Designing a minibinder against a Corallococcus MGMT family protein

An arginine on a surface loop marks this site, offering a positive charge at its tip and a carbon stem that other side chains can rest against. It belongs to our target, an MGMT family protein from Corallococcus. Nothing here is tested at the bench: the structures and every change in binding are computed.

Target sequence: MPPKKPAAAPLPFHESVMHQVRSIPRGEVRSYAQVALYAGRPGGARGVGRELKLLPGTRTQVPWWRVIRSDGTLAPPVAHEQARRLRLEGVTVSERGQVFRVALKDREDG

The starting binder, 74 residues long: SSEERRRYIRMRIYVILDDLLMGIDFKLELFIYYAKTKGKSPSEIAAYLIKTIEKIIKEIEKFLEKLKEVLAAA

This is the structural model for those sequences.
């Protein structure tokens, strides 16, 4: 028996967030705001952060490390692990004063 | 149209405020995790809290700069 209208019914926010994060290719990043927007909740960046449960030792099963803040900085509770995983994927991550930042303009004149 | 521009400005303000609150949440969660670590003295916890507050103040300052930019573009 086919679902009545699966394409017209929005996914719950949690599932939408996980779907969007799972879709981020290796070596790419998206902001929490971008994930929230594509998950159907503009202005829901804070909710995305909560859905990903970003605490030290997180066991979230999607590529959570590919989600960054809009200014390129990493989430402090997980910043060291996030930087490590991003660097393994070829993403340039700088560190200054314990702030980790993805170099958004790293492609210029390499 | 001016109505489209007002709606855009409202959404921009909401988005940058939401991002600020998320950043504050991350810093407070890290502080709480640190404060619960066994063996931290009260003076160590207080010092870390001061650093946490200083970082939050910087976040608020960045938010204010973004807000000024949104209003100037209006």
């Amino acid at each position: 028996m086919p679902p009545k209208k699966p394409a017209a019914a929005p996914l719950p926010f949690h599932e939408s967030v996980m779907h969007q994060v799972r879709s981020i290719p290796r070596g790419e990043v998206r902001s929490y705001a971008q994930v929230a927007l594509y998950a159907g909740r503009p202005g829901g960046a804070r909710g995305v952060g909560r859905e990903l449960k970003l605490l030290p030792g997180t066991r979230t099963q999607v590529p959570w490390w590919r989600v960054i803040r809009s200014d390129g900085t990493l989430a402090p509770p997980v910043a060291h692990e996030q930087a490590r995983r991003l660097r393994l994927e070829g993403v340039t991550v700088s560190e200054r004063g314990q702030v980790f930042r993805v170099a958004l303009k790293d492609r210029e004149d390499g | 149209s001016s109505e489209e521009r007002r709606r855009y400005i409202r959404m921009r303000i909401y988005v940058i405020l939401d991002d600020l609150l998320m950043g504050i949440d991350f810093k407070l969660e890290l502080f709480i995790y640190y404060a619960k670590t066994k063996g931290k003295s009260p003076s160590e916890i207080a010092a870390y809290l001061i650093k946490t507050i200083e970082k939050i103040i910087k976040e608020i300052e960045k938010f204010l700069e973004k807000l000024k930019e949104v209003l100037a573009a209006a």

The binder lays its first helix across the site. Its Asp18 meets the start of a target helix, its Met22 and Phe26 cover the middle, and its Leu30 reaches the target's Pro76 and Pro77. Binder Asp19, along with Glu59 from the second helix, pairs with the loop arginine, target Arg69.

A script picks the substitutions, all in the binder. Each candidate is built on the best design so far and compared with it.

Q: Would a candidate with p.Asp18Trp and p.Tyr33Asn bind less well than the starting design?

A: Yes, it is predicted to bind far less well. Asp18 hydrogen-bonds to the backbone of target Ala45 and Arg46, while Tyr33 rests on target Pro56. Tryptophan cannot accept those bonds and asparagine offers less surface. Either could matter, and the candidate has no reliable placement to tell us more.

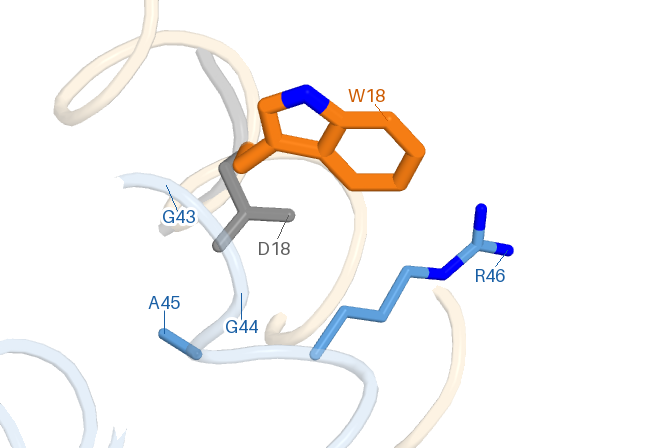
p.Asp18Trp overlaid on the earlier pose near target Gly43 to Arg46, with the old side chain gray, the new one orange and the target blue. Each close-up shows one of several predicted models, with close polar atoms joined by dashes; some don't hold up in repeat predictions, and the text doesn't count them.

Q: Is p.Leu30Phe likely to improve, impair or maintain binding?

A: It likely impairs it, by the model's estimate. Leu30 sits against target Pro76 and Pro77. Aromatic rings often suit prolines, but this candidate's position is uncertain, perhaps because the larger, stiffer side chain fits the space poorly.

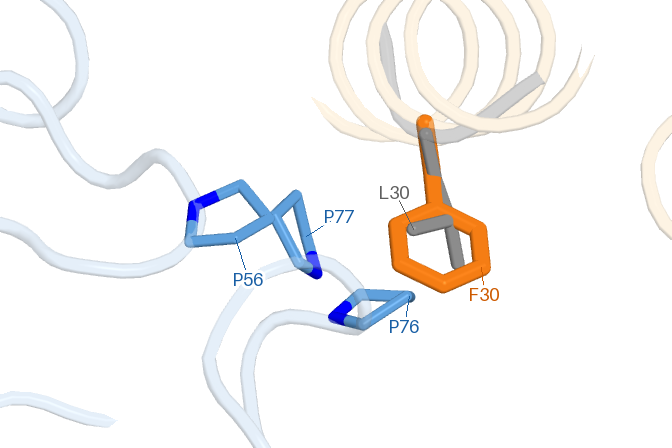
p.Leu30Phe overlaid on the earlier pose, with target Pro56, Pro76 and Pro77.

Q: Do p.Leu30Asp and p.Gly39Lys disrupt association with the target?

A: Yes, predicted association weakens, and no clear binding mode emerges. Gly39 lies in a binder loop with no lasting target contact. Putting a charge where Leu30 covers the target's nonpolar prolines is the easier explanation, though the loop may also miss glycine's flexibility.

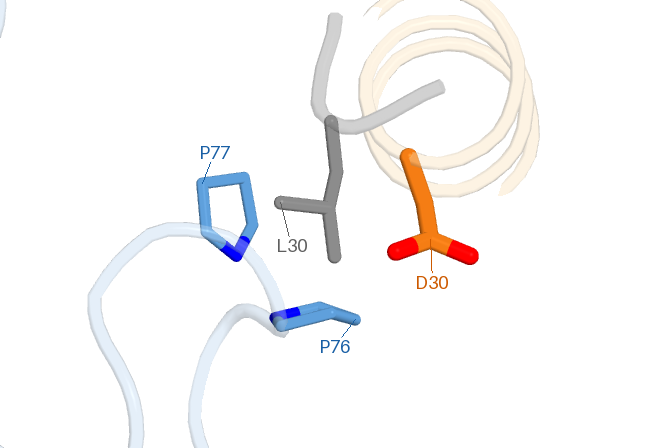
p.Leu30Asp beside target Pro76 and Pro77.

Q: Do p.Asp18Thr and p.Glu29Gln leave binding intact?

A: No, modelled binding falls sharply, and the binder cannot be placed with confidence. Threonine lacks the charge and reach that Asp18 brings to the target backbone. Glu29, which lies against target Leu55, changes too, so neither effect is isolated.

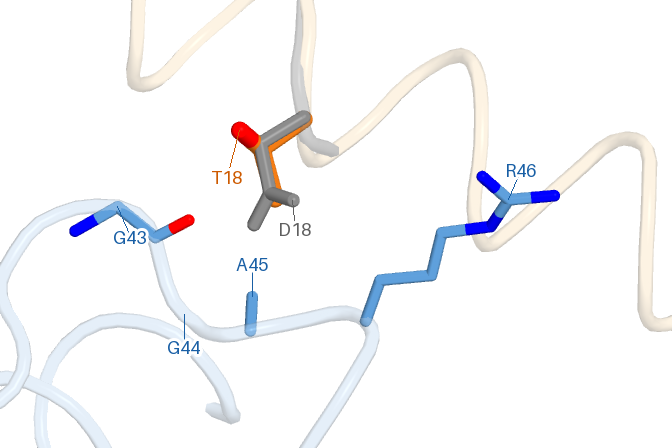
p.Asp18Thr overlaid on the earlier pose, with target Gly43 to Arg46.

Q: Would p.Tyr14Leu with p.Glu59Asp bind less well than the best design so far?

A: Yes, weaker binding is predicted. Tyr14 touches target Gly43, and Glu59 forms a salt bridge with target Arg69. Both replacements are shorter and may fall short of their partners, although the new geometry is unresolved.

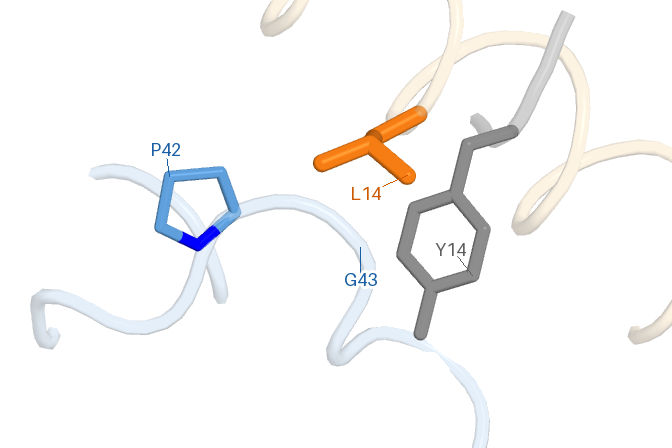
p.Tyr14Leu beside target Pro42 and Gly43.

Q: Should we expect p.Phe26Ile to improve, impair or maintain binding?

A: It is expected to impair it. Phe26 spreads across target Tyr32, Leu54, Arg69 and the Ala75 to Pro77 loop. Isoleucine yields no dependable pose. It stays hydrophobic, but branching right beside the backbone may suit neither this surface nor the binder's helix.

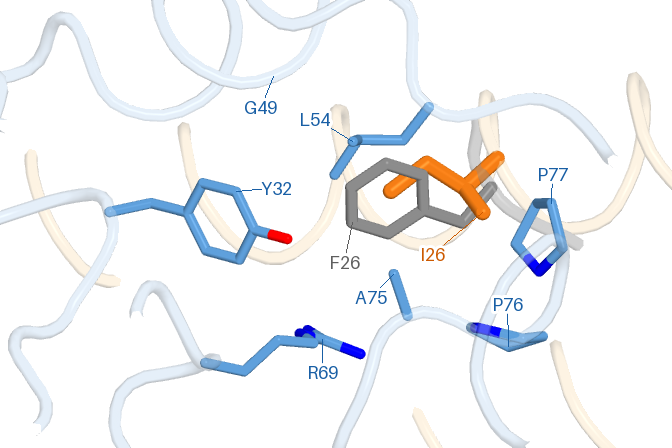
p.Phe26Ile overlaid on the earlier pose, with target Tyr32, Leu54, Arg69 and Ala75 to Pro77.

Q: Does p.Asp18Tyr disrupt the binder's association with the target?

A: Yes, severely in the prediction, and this time position 18 changes alone. Backbone NH groups at the start of a helix, like those of target Ala45 and Arg46, welcome a small, negative acceptor. Bulky, neutral tyrosine probably cannot cap the helix this way, and the model finds no convincing fit.

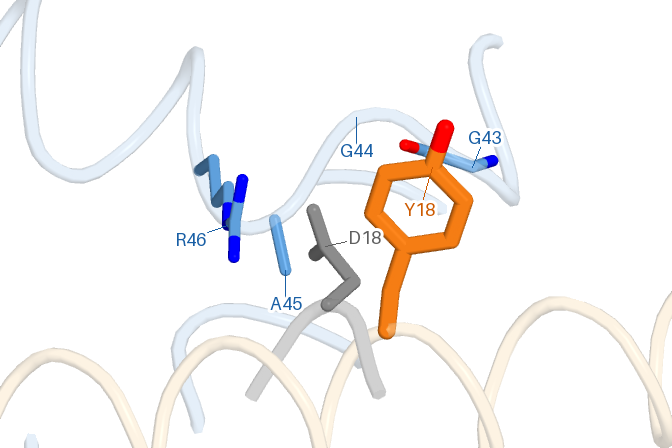
p.Asp18Tyr beside target Gly43, Gly44, Ala45 and Arg46.

Q: Do p.Tyr14Leu and p.Glu59Thr leave binding intact?

A: No, they impair computed binding and leave the pose in doubt. The ring that covers target Gly43 is gone, and neutral threonine cannot form a salt bridge with target Arg69. Both losses may contribute.

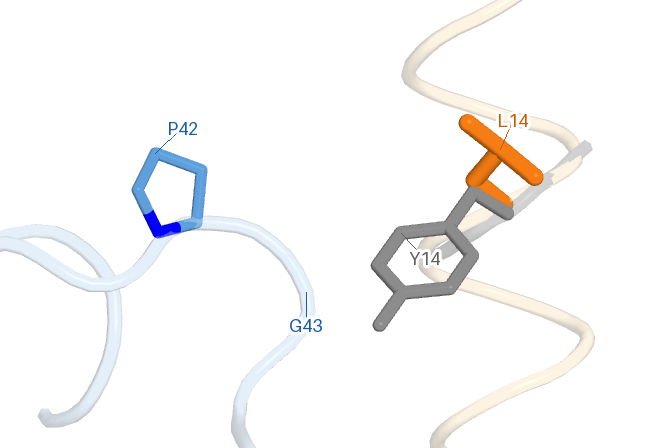
p.Tyr14Leu overlaid on the earlier pose, with target Pro42 and Gly43.

Q: Would the p.Glu59Ala candidate bind less well?

A: Yes, it is predicted to, and its placement is unclear. Alanine removes the second helix's acidic partner for target Arg69. With nothing else changed, this suggests that the salt bridge helps hold the binder in position.

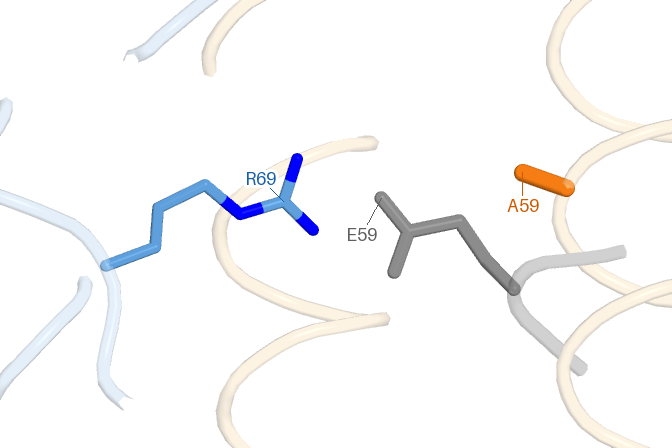
p.Glu59Ala beside target Arg69.

Q: Are p.Asp18Glu and p.Phe26Val likely to improve, impair or maintain binding?

A: They are predicted to impair it greatly. Glutamate keeps the charge but may overshoot the backbone of target Ala45 and Arg46, while valine is small and branched like isoleucine. No trustworthy structure separates these explanations. The starting design remains the best so far.

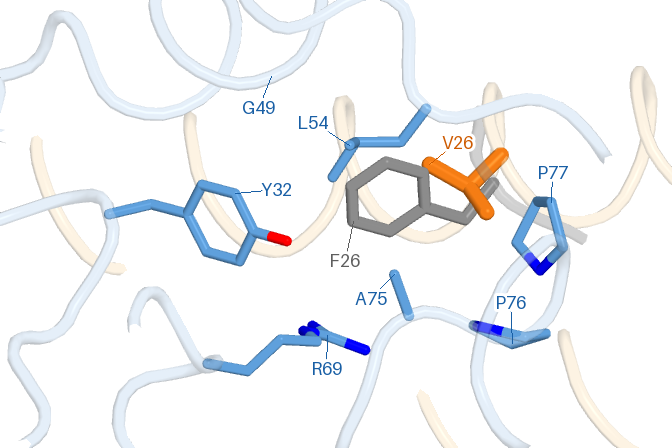
p.Phe26Val overlaid on the earlier pose, with target Tyr32, Leu54, Arg69 and Ala75 to Pro77.

Q: Do p.Met22Leu and p.Glu29Asp disrupt association?

A: No, predicted association is strongly promoted, and both carry forward in the new best design so far. Leu22 nestles against target Tyr32, Ala45 and Arg46, just as methionine does. Where Glu29 leans on target Leu55, Asp29 only grazes Leu55 and Pro77.

These contacts do not explain so large a gain. Leucine is less flexible than methionine and may give up less freedom on binding, but the credit belongs to the pair.

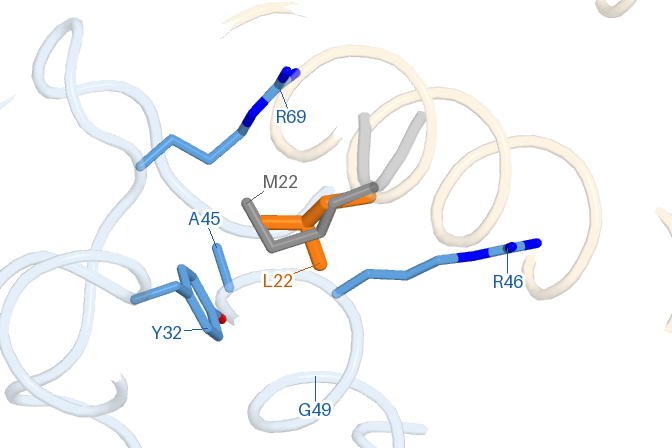
p.Met22Leu among target Tyr32, Ala45, Arg46, Gly49 and Arg69.

Q: Does p.Gly23Ala leave binding intact?

A: No, predicted binding is far worse, with no settled pose. Gly23, in the first helix, just brushes target Arg69. Alanine usually stabilizes a helix, so the likely trouble is space: even a methyl group may crowd the arginine.

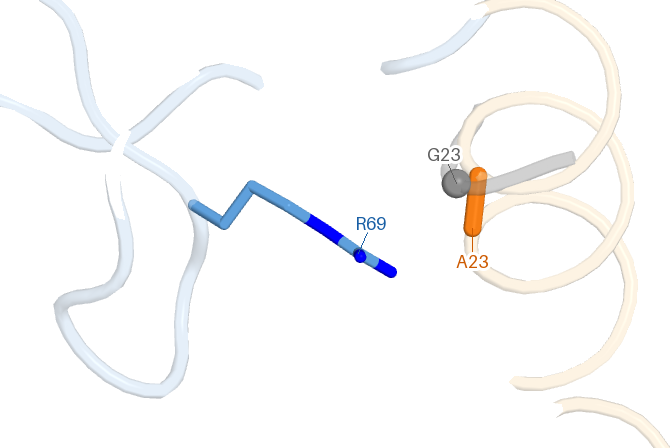
p.Gly23Ala overlaid on the earlier pose, with target Arg69.

Q: Would p.Arg7Glu with p.Leu22Asp bind less well than the best design so far?

A: Yes, far less well according to the model, which cannot position it reliably. Arg7 has no persistent target partner, whereas Leu22 is tucked against target Tyr32 and Ala45. Burying a charge there is probably costly, though the charge reversal at position 7 may add to the loss.

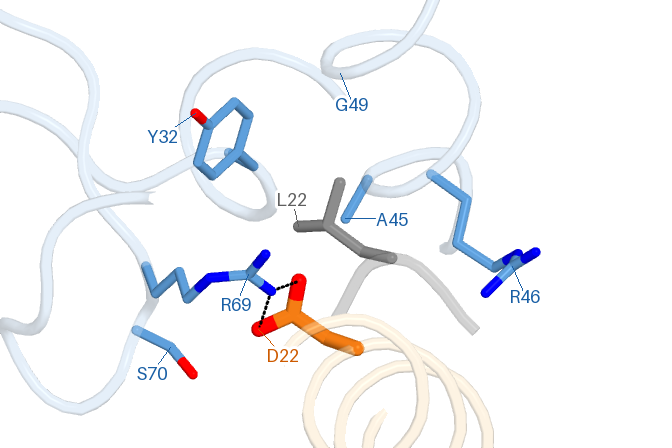
p.Leu22Asp among target Tyr32, Ala45, Arg46 and Arg69.

Q: Is p.Asp19Glu likely to improve, impair or maintain binding?

A: It likely maintains it, as the prediction is about level. Glu19 keeps the backbone hydrogen bond with target Arg69 but trades the salt bridge for a hydrogen bond to target Ser70. The exchange seems roughly even, and Asp19 stays.

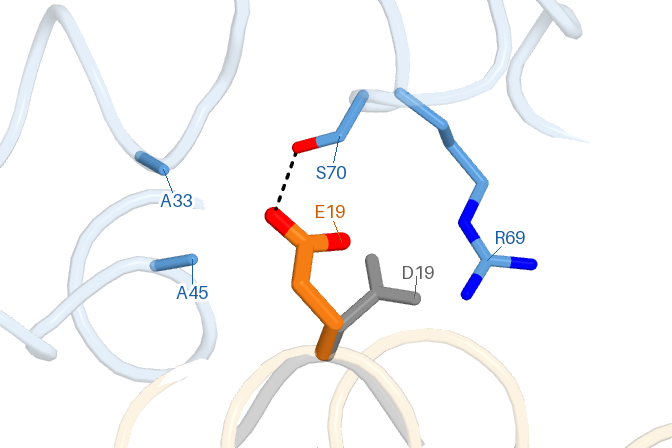
p.Asp19Glu with target Ala33, Ala45, Arg69 and Ser70.

Q: Does p.Phe26Leu disrupt association with the target?

A: No, modelled association improves, making this the best design so far. Leu26 keeps the ring's contacts with target Arg69, Ala75 and Pro76 while giving up Tyr32 and Pro77, so contacts alone do not explain the gain.

Leucine favors helices and branches farther out than isoleucine or valine, which may ease the fit. Those two appear before positions 22 and 29 change, however, so the comparison is imperfect.

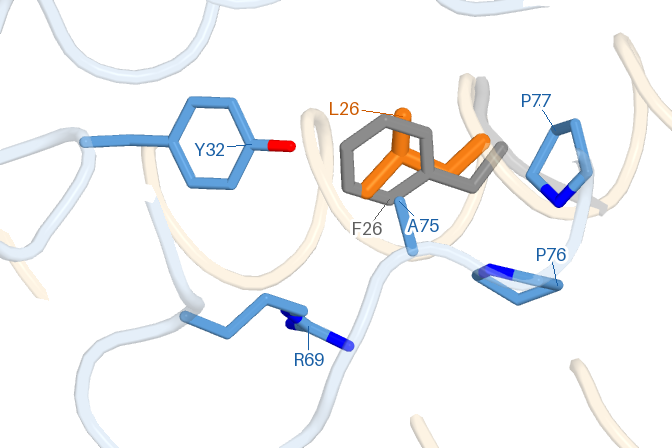
p.Phe26Leu with target Tyr32, Arg69 and Ala75 to Pro77.

Q: Does p.Leu30Lys leave binding intact?

A: No, computed binding suffers badly. Lys30 still lies against target Pro76 and Pro77, so the partners are unchanged. A flexible, charged chain is presumably a poorer cover for these rings than compact leucine.

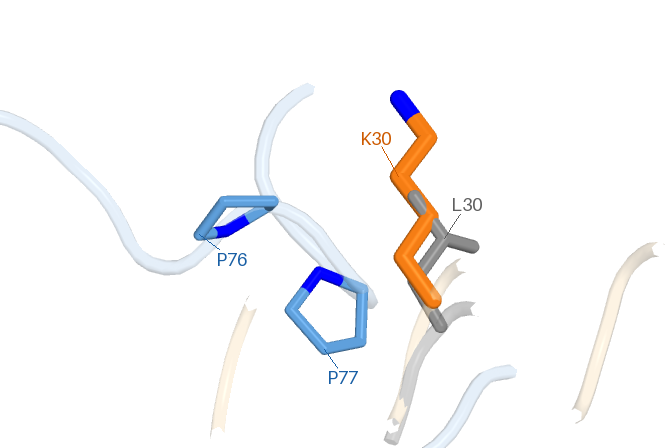
p.Leu30Lys beside target Pro76 and Pro77.

Q: Would a candidate with p.Tyr14Leu and p.Leu22Met bind less well?

A: Yes, a large drop is predicted. In the best design so far, Tyr14 both touches target Gly43 and hydrogen-bonds to its backbone, whereas Leu14 makes no sustained contact. Met22 keeps leucine's neighbors, and binder Leu26 exchanges target Arg69 for Leu54. Losing the tyrosine may loosen the helix, but methionine could share the responsibility.

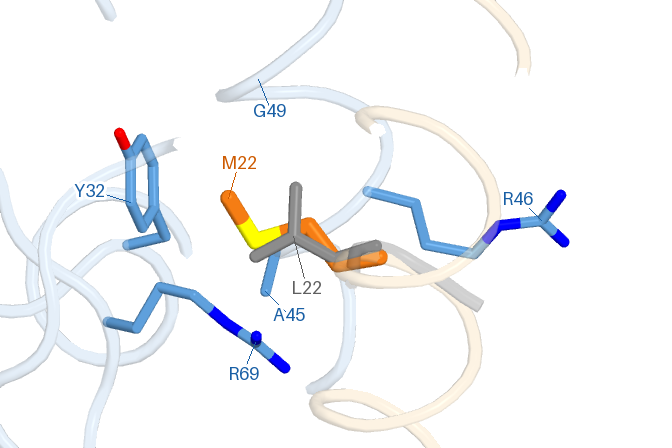
p.Leu22Met among target Tyr32, Ala45, Arg46, Gly49 and Arg69.

Q: Should we expect p.Met11Phe and p.Asp25Leu to improve, impair or maintain binding?

A: They are expected to impair it heavily. Phe11 loses methionine's hold on target Pro42. Leu25 gives up aspartate's packing and salt bridge with target Arg46 and leans on target Arg50 instead. A nonpolar side chain seems ill suited to these arginines, though either substitution could drive the loss.

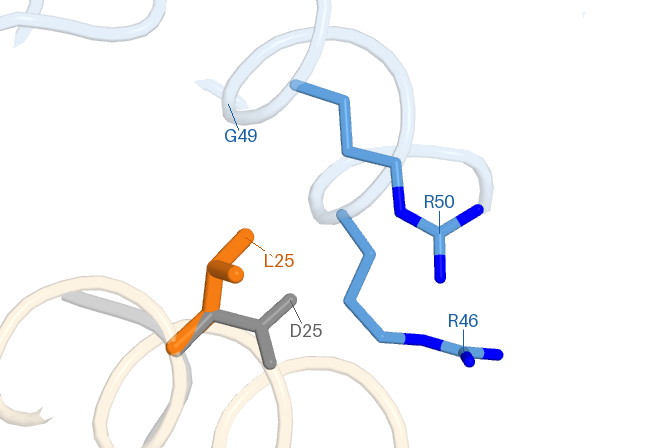
p.Asp25Leu beside target Arg46, Gly49 and Arg50.

The overall best design carries p.Met22Leu, p.Phe26Leu and p.Glu29Asp. It is predicted to bind far better than the starting design, and its interface is modelled with confidence.

Final sequence: SSEERRRYIRMRIYVILDDLLLGIDLKLDLFIYYAKTKGKSPSEIAAYLIKTIEKIIKEIEKFLEKLKEVLAAA

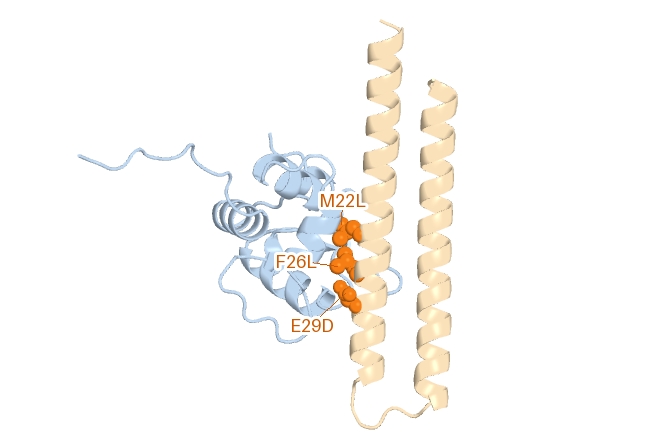
The final complex, with the target pale blue, the binder pale orange and the side chains that differ from the start as orange spheres.

The predictions favor a binder helix with a stripe of leucines and well-placed acids. Leu22 covers target Tyr32 and Ala45, Leu26 meets target Arg69, Ala75 and Pro76, and Leu30 covers the target's proline pair. Asp18 appears to cap the target helix at Ala45 and Arg46. Binder Glu59 and Asp19 engage target Arg69, with glutamate about as good at position 19, while Gly23 seems to leave that arginine room. Met11, Tyr14, Asp25, Asp29 and Tyr33 also belong to the favored binder, though the evidence for each comes only from paired substitutions.

The predictions argue against replacing the aspartate at 18, enlarging the glycine at 23, removing the acid at 59, or putting charge into the leucine stripe. Being hydrophobic is not enough within that stripe: leucine is favored over phenylalanine at both 26 and 30, and side chains that branch beside the backbone look unpromising at 26.